The target was the HPr family phosphocarrier protein of Geotoga petraea, with the sequence: MEKLALEVKNEEGFHIKPLTNLSKKLKGIDVDVVIKANGKESNIKSILGVLALGIKKGDQVEFKISGKEEQKAKDIIVEMEKEGFEN

The starting design was a 94-residue helical minibinder, with the sequence: SRRKVVRGLRKVIKKLKKDEEFLDFVEVVKEGEGVEAVRSLSPEQRRNVVFGQAPHLKELYEEGEGEKVSSKEVRDALDELIDEVIDVIIEAVQ

The two are predicted to dock like this:
Amino acid sequence: MEKLALEVKNEEGFHIKPLTNLSKKLKGIDVDVVIKANGKESNIKSILGVLALGIKKGDQVEFKISGKEEQKAKDIIVEMEKEGFEN
Amino acid sequence: SRRKVVRGLRKVIKKLKKDEEFLDFVEVVKEGEGVEAVRSLSPEQRRNVVFGQAPHLKELYEEGEGEKVSSKEVRDALDELIDEVIDVIIEAVQ
């Protein structure tokens, strides 16, 4: 299991665009990604559930990444974070 | 104010129907969790989904218009608006 903790710096938070992009990039990867924020959590397979977490700028977010390709998924998320989860 | 609520509604709906990001989102939902996941969202979940796209509506929802006595009417109107946006998503996904 890999873990990644980050602070949301995007002014618009985890809105439709970055979450849709993440979902697309994880498609076909053998991994389970759980996103935890604001005392709640959701699996990335439920993009609606992640949107429903209400993640906004300044929030602390934890990714719990497990599966055969967990390192590949972690690398993807790290690269998106370096880009600021930009539109 | 009702005027701010109506303006927010116009912005959200207008953007969603023709937005390339929305269309990408619709495809992800279609290929993954499907339309029933949208229908199953609780009222709180619906608010979080919509307010992520329209933070000015969240501000109105939490502060209420004017005094706290009238905040129920504003929140009820925003809940109806949220349901209309969710219906747009359902129509697009199914």

The site centered on two helical stretches of the target, one bearing Ile16, Lys17, Thr20 and Lys24, the other Ile47, Leu48, Leu51 and Ala52. Target Ser46 lay in the loop just before the second stretch. The binder faced this surface mainly with its second and fourth helices.

All structures and binding effects described here came from calculation, not experiment. Each step edited the reference, meaning the best design so far, and was compared with it.

Step 1 changed glutamate 33 to leucine. In the binder's second helix, Glu33 had packed against target Ser46 and Leu48 and hydrogen-bonded to Ser46 and to the backbone of target Ile47 and Leu48. The edit was predicted to be very harmful, and the variant could not be placed reliably. Leucine has no side-chain atoms capable of those bonds, which probably explained the loss.

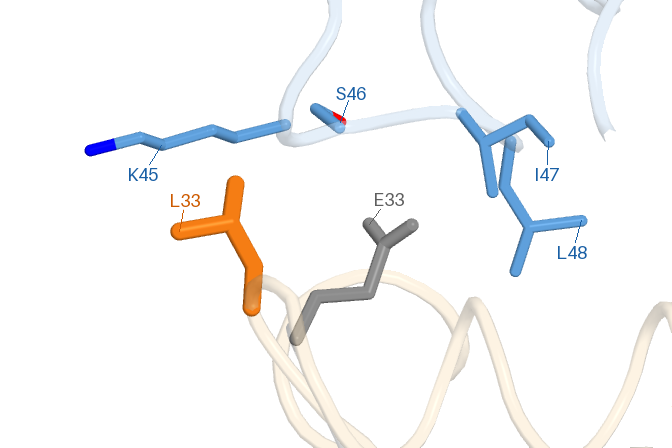
Glutamate 33 to leucine beside target Ser46, Ile47 and Leu48, with the old side chain gray, the new one orange and target residues blue. Each close-up shows one of several predicted models, with close polar atoms joined by dashes; the text goes by what most predictions agree on, which may be fewer bonds.

Step 2 changed valine 12 to isoleucine, at a position in the binder's first helix with no persistent target contact. Predicted binding was essentially unchanged, and the reference stood. Isoleucine also stayed clear of the target, so its extra methylene apparently mattered little.

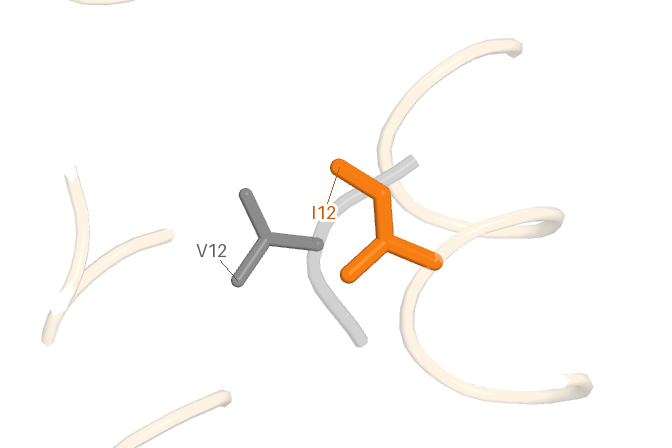
Valine 12 to isoleucine, with no target residue near enough to draw.

Step 3 combined glutamate 33 to tyrosine with asparagine 48 to histidine. Glu33 had made its bonds around target Ser46, while binder Asn48, in the fourth helix, had hydrogen-bonded to the backbone of target Ala52 and touched Ala52 and Gly54. The calculation strongly disfavored the pair and gave no dependable binding geometry. Losing the glutamate could have been enough, but the two effects were not separated.

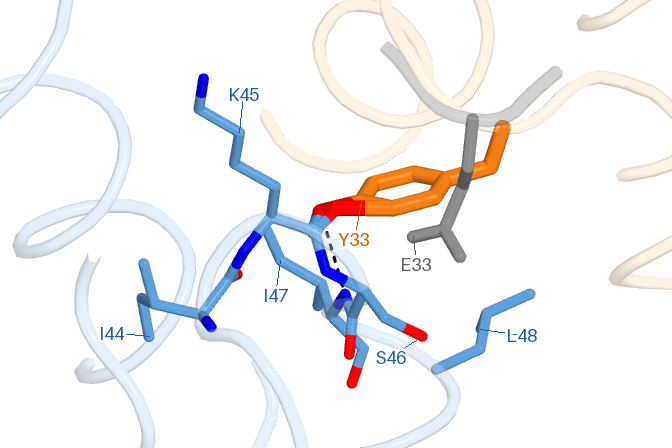
Glutamate 33 to tyrosine near target Lys45, Ser46, Ile47 and Leu48.

Step 4 changed arginine 2 to phenylalanine. This first-helix residue had no lasting contact with the target. The result was a predicted gain, and the variant became the reference. Phe2 made no steady contact either, and a salt bridge between binder Glu44 and target Lys40 disappeared, so the contacts did not explain the improvement.

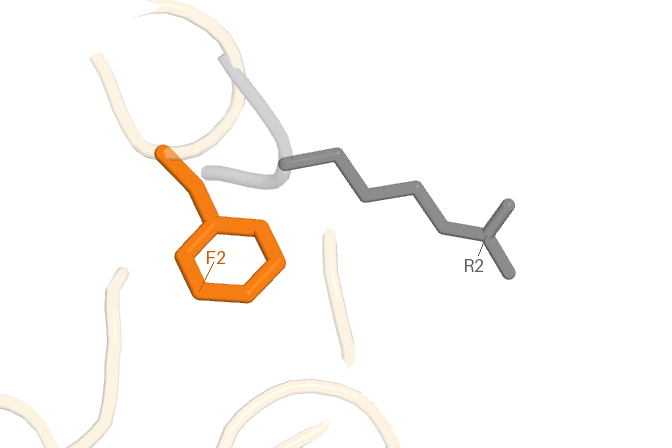
Arginine 2 to phenylalanine, with the old binder laid onto the new pose and no target residue in range.

Step 5 changed glutamate 33 to histidine, replacing the carboxylate that bonded to target Ser46 and the adjoining backbone. The variant scored far below the reference. His33 kept the packing and the bonds to the backbone of target Ile47 and Leu48, but the Ser46 bond was gone, and binder Leu41 no longer touched target Leu48. Those backbone groups begin a helix, where exposed amides suit a negative charge, and a largely neutral ring was probably a poor substitute.

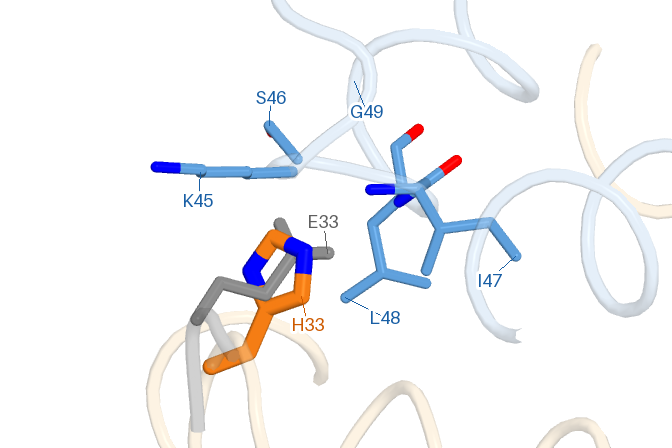
Glutamate 33 to histidine beside target Ser46, Ile47, Leu48 and Gly49.

Step 6 paired glutamate 21 to leucine with valine 38 to proline. Glu21, in the binder's second helix, had packed against target Lys17 and formed a salt bridge with it, and Val38, in the third, had touched target Leu48. Predicted binding was improved, and both edits entered the reference. Leu21 traded the salt bridge for packing against target Ile16 and Lys17, Pro38 still met target Leu48, and binder Val29 reached target Ile47. A better nonpolar fit was a plausible cause, though this step could credit neither edit alone.

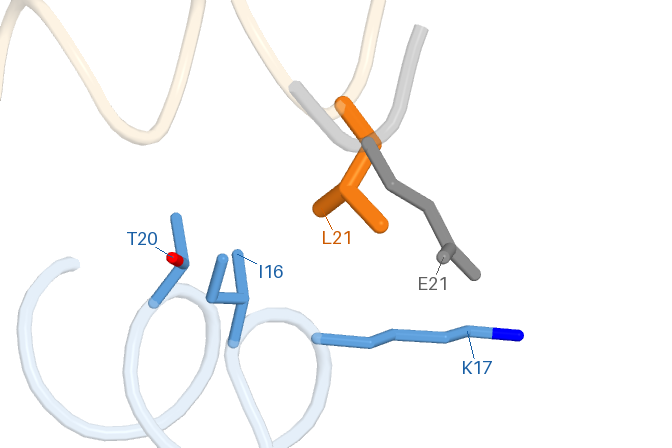
Glutamate 21 to leucine beside target Ile16, Lys17 and Thr20.

Step 7 changed valine 49 to glycine. From the binder's fourth helix, Val49 had rested against target Leu51 and Ala52. A large predicted loss followed, and the binder's position became uncertain. Glycine offers no side chain to cover those residues and tends to destabilize helices, and either effect could have contributed.

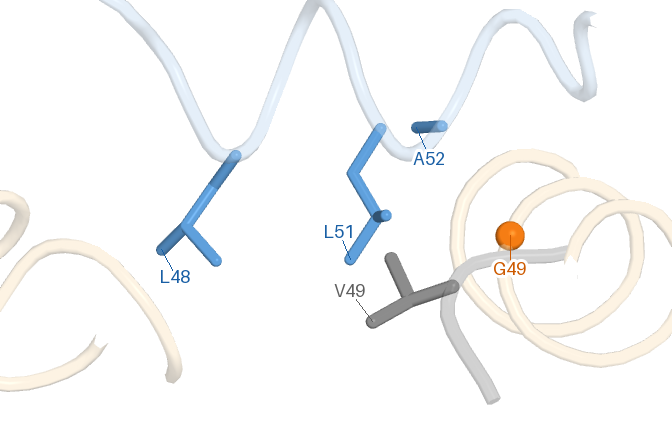
Valine 49 to glycine near target Leu48, Leu51 and Ala52.

Step 8 changed glutamate 33 to methionine, at the position hydrogen-bonded to the start of the target's Ile47 helix. The calculation strongly disfavored it. Met33 held no steady contact, although binder Ile89 now touched target Leu48. A long, flexible side chain was apparently insufficient without the polar end.

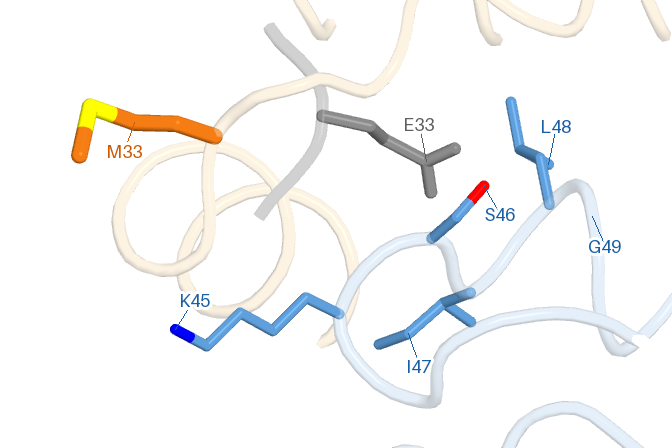
Glutamate 33 to methionine near target Lys45, Ser46, Ile47 and Leu48.

Step 9 changed valine 29 to arginine. Val29, in the binder's second helix, had packed against target Ile47 and Leu48. Predicted binding was sharply reduced, with no trustworthy model of the complex. A long, charged side chain was probably hard to accommodate against these nonpolar residues.

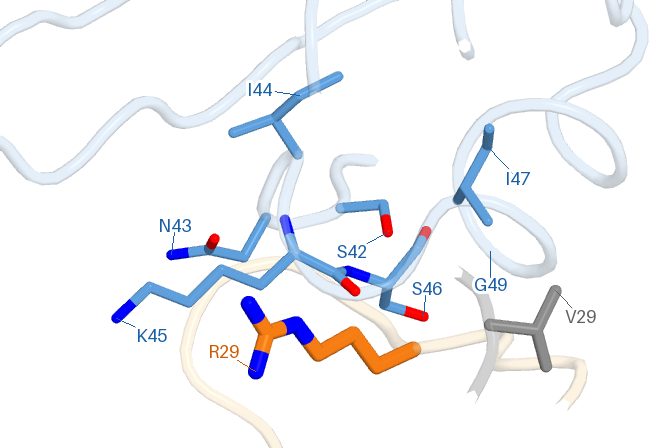
Valine 29 to arginine near target Lys45, Ser46 and Ile47, with the variant laid onto the earlier design's pose.

Step 10 combined glutamate 33 to threonine with glycine 52 to tyrosine. Glu33 had bonded around target Ser46, and Gly52, in the binder's fourth helix, had hydrogen-bonded through its backbone to target His15. The pair scored far below the reference. Thr33 only grazed target Lys45 and Ser46. Tyr52 packed against target Phe14, His15, Leu51 and Gly54 and bonded to the backbone of target Ile16 and Ile55, while nearby contacts rearranged. Threonine was probably too short to replace glutamate, but the tyrosine's own effect remained unknown.

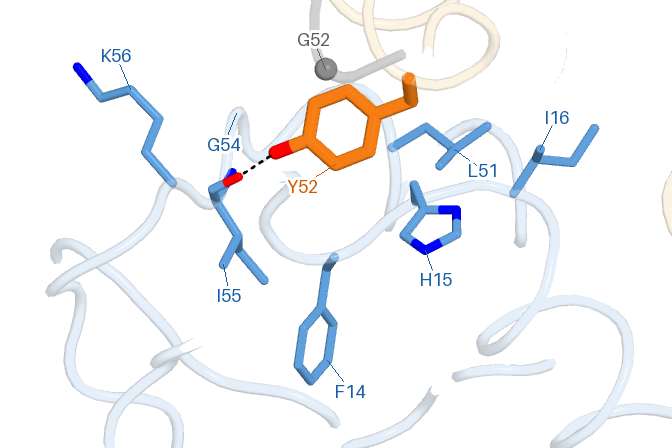
Glycine 52 to tyrosine among target Phe14, His15, Ile16, Leu51, Gly54 and Ile55.

Step 11 changed asparagine 48 to leucine, replacing the binder amide that bonded to the backbone of target Ala52 and touched Ala52 and Gly54. The edit was predicted to be harmless but offered no clear gain, so it was not kept. The new leucine retained only the packing against Ala52. Either the hydrogen bond contributed little or nonpolar contact made up for it.

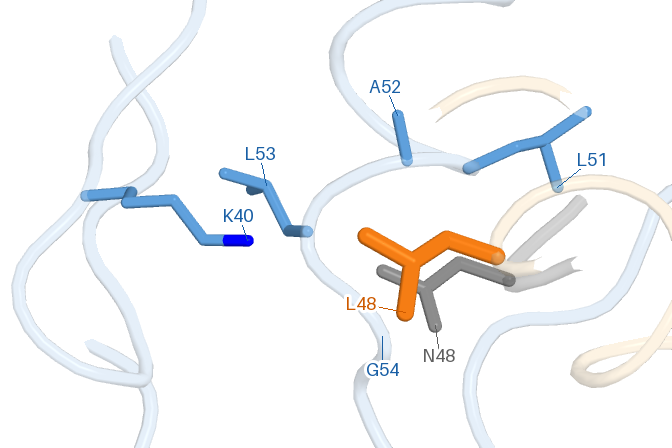
Asparagine 48 to leucine near target Leu51, Ala52, Leu53 and Gly54.

Step 12 changed phenylalanine 25 to methionine. Projecting from the binder's second helix, Phe25 had touched target Ile16, Ile47, Leu48 and Leu51. The predicted loss was large. Met25 reached only Ile16, suggesting that a slender chain could not bridge the two target helices as the broad, nonpolar ring had.

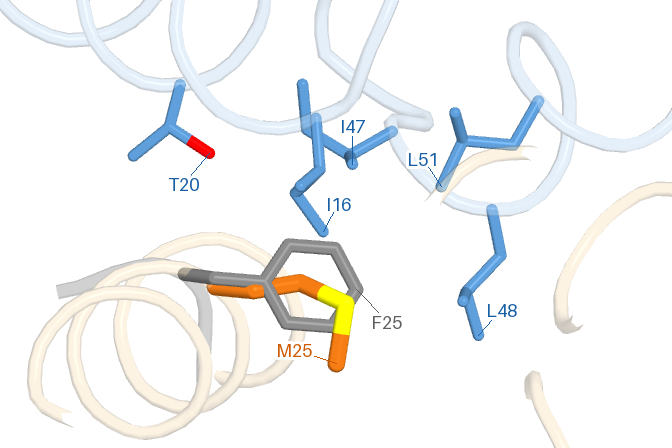
Phenylalanine 25 to methionine among target Ile16, Ile47, Leu48 and Leu51.

Step 13 changed proline 38 to valine, restoring the starting residue where the binder's proline touched target Leu48. The reversal was disfavored by the calculation, and proline stayed. Valine still touched that leucine, but binder Val29 lost target Ile47 and binder Asn48 lost target Gly54. With Leu21 present, then, proline had value of its own, perhaps because its constrained backbone helped position neighboring helices.

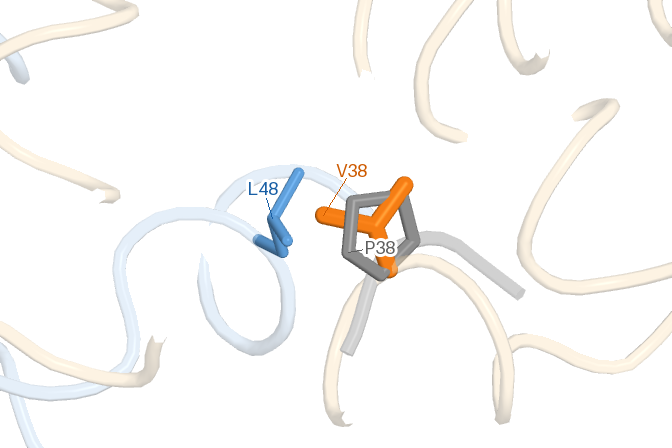
Proline 38 to valine beside target Leu48.

Step 14 paired phenylalanine 25 to histidine with valine 28 to threonine. Binder Phe25 had spanned the nonpolar patch, and Val28, a turn further along, had touched target Ser23 and Ile47. Together the edits were predicted to be very harmful, and no convincing pose emerged. Both put polar atoms against a largely hydrophobic surface, a likely cost that could not be divided between them.

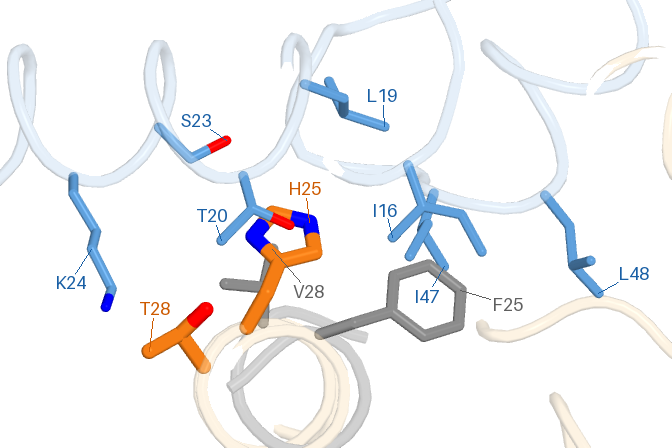
Phenylalanine 25 to histidine and valine 28 to threonine near target Ile16, Thr20, Ser23, Ile47 and Leu48.

Step 15 changed valine 28 to alanine, at the binder position resting on target Ser23 and Ile47. Predicted binding was reduced. Ala28 merely brushed target Thr20, Ser23, Lys45 and Ile47, so it was probably too small to fill the space.

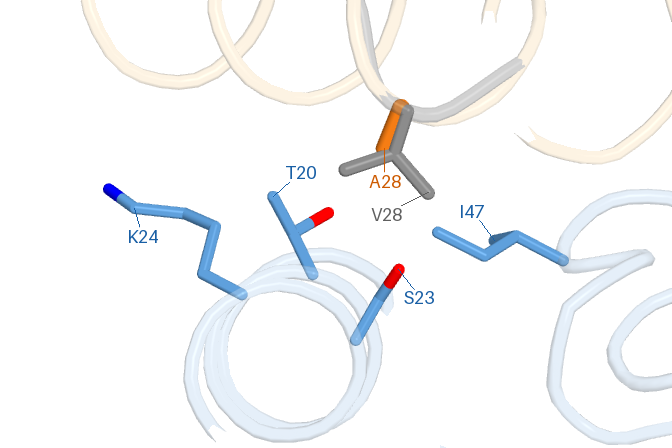
Valine 28 to alanine near target Thr20, Ser23, Lys24 and Ile47.

Step 16 combined proline 38 to glutamine with glutamine 53 to histidine. Binder Pro38 had touched target Leu48, and Gln53, in the fourth helix, had packed against target His15 and Ile16 and bonded to the Ile16 backbone. The variant scored well below the reference, a large predicted loss. Gln38 still touched target Leu48, while His53 kept only the Ile16 packing. The unedited Glu33 shifted toward target Lys45, losing its bonds to target Ser46 and the Ile47 backbone. That disturbance may have caused the loss, and either edit could have produced it.

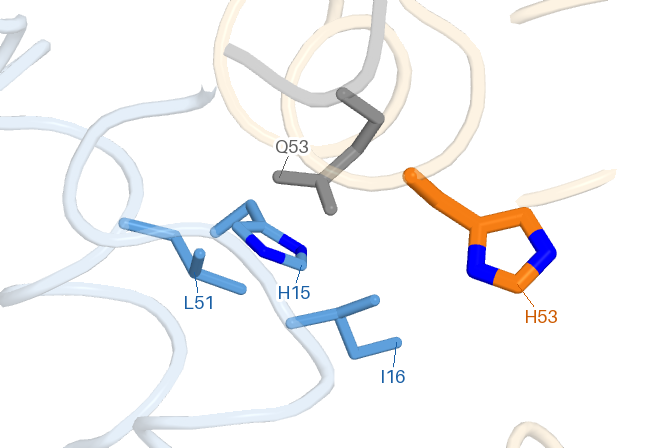
Glutamine 53 to histidine near target His15, Ile16 and Leu51.

Step 17 changed glutamate 33 to arginine, reversing the charge that faced target Ser46 and the backbone of target Ile47 and Leu48. The edit was predicted to be very harmful, and the binder had no well-defined placement. Arginine's side chain donates hydrogen bonds and is positive, whereas this helix end appeared to call for a negative acceptor.

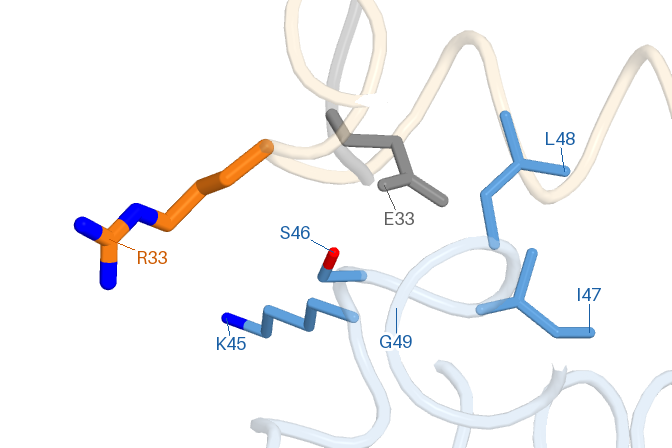
Glutamate 33 to arginine near target Ser46, Ile47, Leu48 and Gly49.

Step 18 changed phenylalanine 51 to histidine. Although it lay in the binder's fourth helix, Phe51 had no persistent target contact. Predicted binding was greatly improved, and the variant became the reference. His51 made no steady contact either, but its neighbors shifted. Binder Val49 reached target Leu48, binder Gly52 formed a backbone-to-backbone bond with target Ile16, and binder Pro55 touched target Glu12. Meanwhile, binder Leu21 left Ile16, and binder Gln53 lost target His15 and its bond to Ile16. The edit may have acted indirectly by reseating the helix.

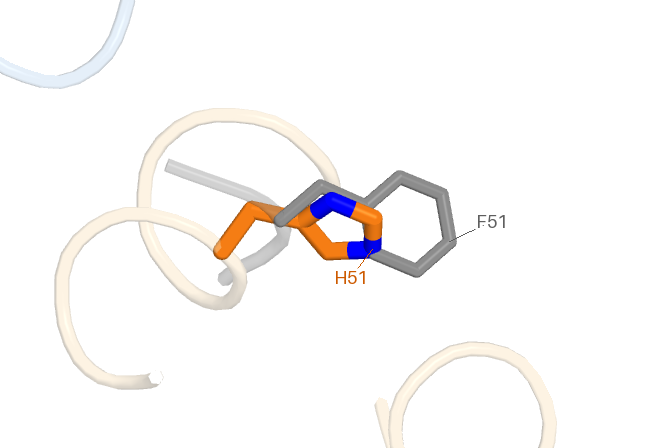
Phenylalanine 51 to histidine, with no target residue close enough to show.

Step 19 changed glutamine 53 to tyrosine, where the binder's glutamine now packed against target Ile16 alone. The calculation disfavored the edit, and the reference stood. Tyr53 also packed against Ile16, so the contacts gave no clear reason for the loss.

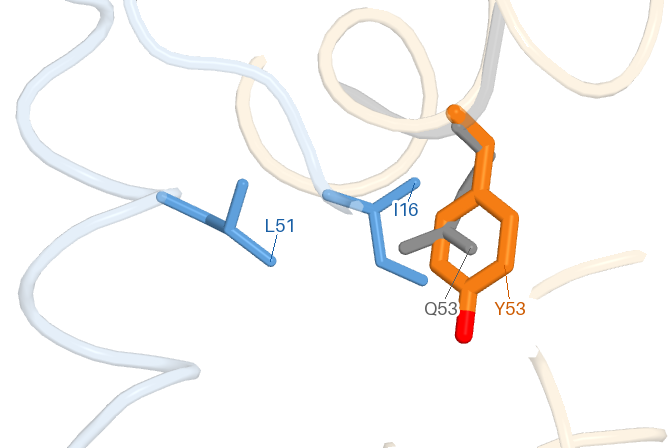
Glutamine 53 to tyrosine beside target Ile16 and Leu51.

The best design was the reference from step 18, which scored far above the starting design and had a confidently predicted interface. It carried arginine 2 to phenylalanine, glutamate 21 to leucine, valine 38 to proline and phenylalanine 51 to histidine, giving the sequence: SFRKVVRGLRKVIKKLKKDELFLDFVEVVKEGEGVEAPRSLSPEQRRNVVHGQAPHLKELYEEGEGEKVSSKEVRDALDELIDEVIDVIIEAVQ

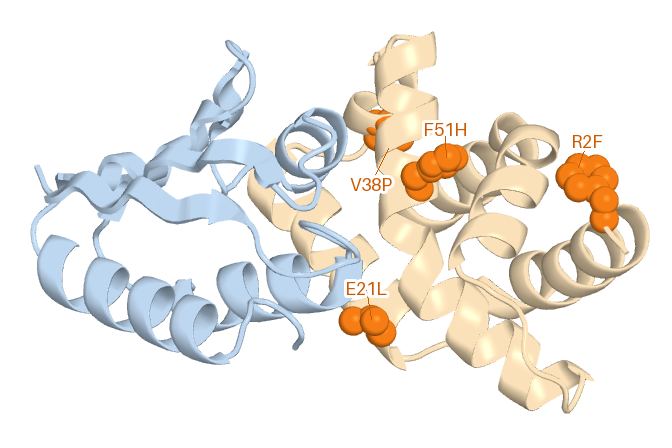
The whole final complex, with the target pale blue, the binder pale orange and the side chains that differ from the start as orange spheres.

Against this target, the predictions favored a polar anchor beside a well-filled nonpolar patch. The anchor was binder Glu33, bonded to target Ser46 and the backbone of Ile47 and Leu48, and every design lacking it fared far worse. The patch, formed by target Ile16, Ile47, Leu48 and Leu51, was best covered by an aromatic ring at binder position 25 and compact hydrophobic side chains, here valines, at 28, 29 and 49.

Around this core, the calculations preferred proline to valine at binder position 38 and glutamine to tyrosine at 53, and accepted asparagine or leucine at 48. They also favored binder Phe2 and especially His51, neither in steady contact with the target. Binder Leu21 lay against target Lys17 and Thr20, but its benefit was never isolated. Salt bridges from binder Asp24, Glu31 and Arg75 to target Lys24, Lys27 and Glu12, respectively, went untested. The predictions argued chiefly against removing the anchoring carboxylate, trimming the side chains that covered the patch, or placing charged or polar groups against it.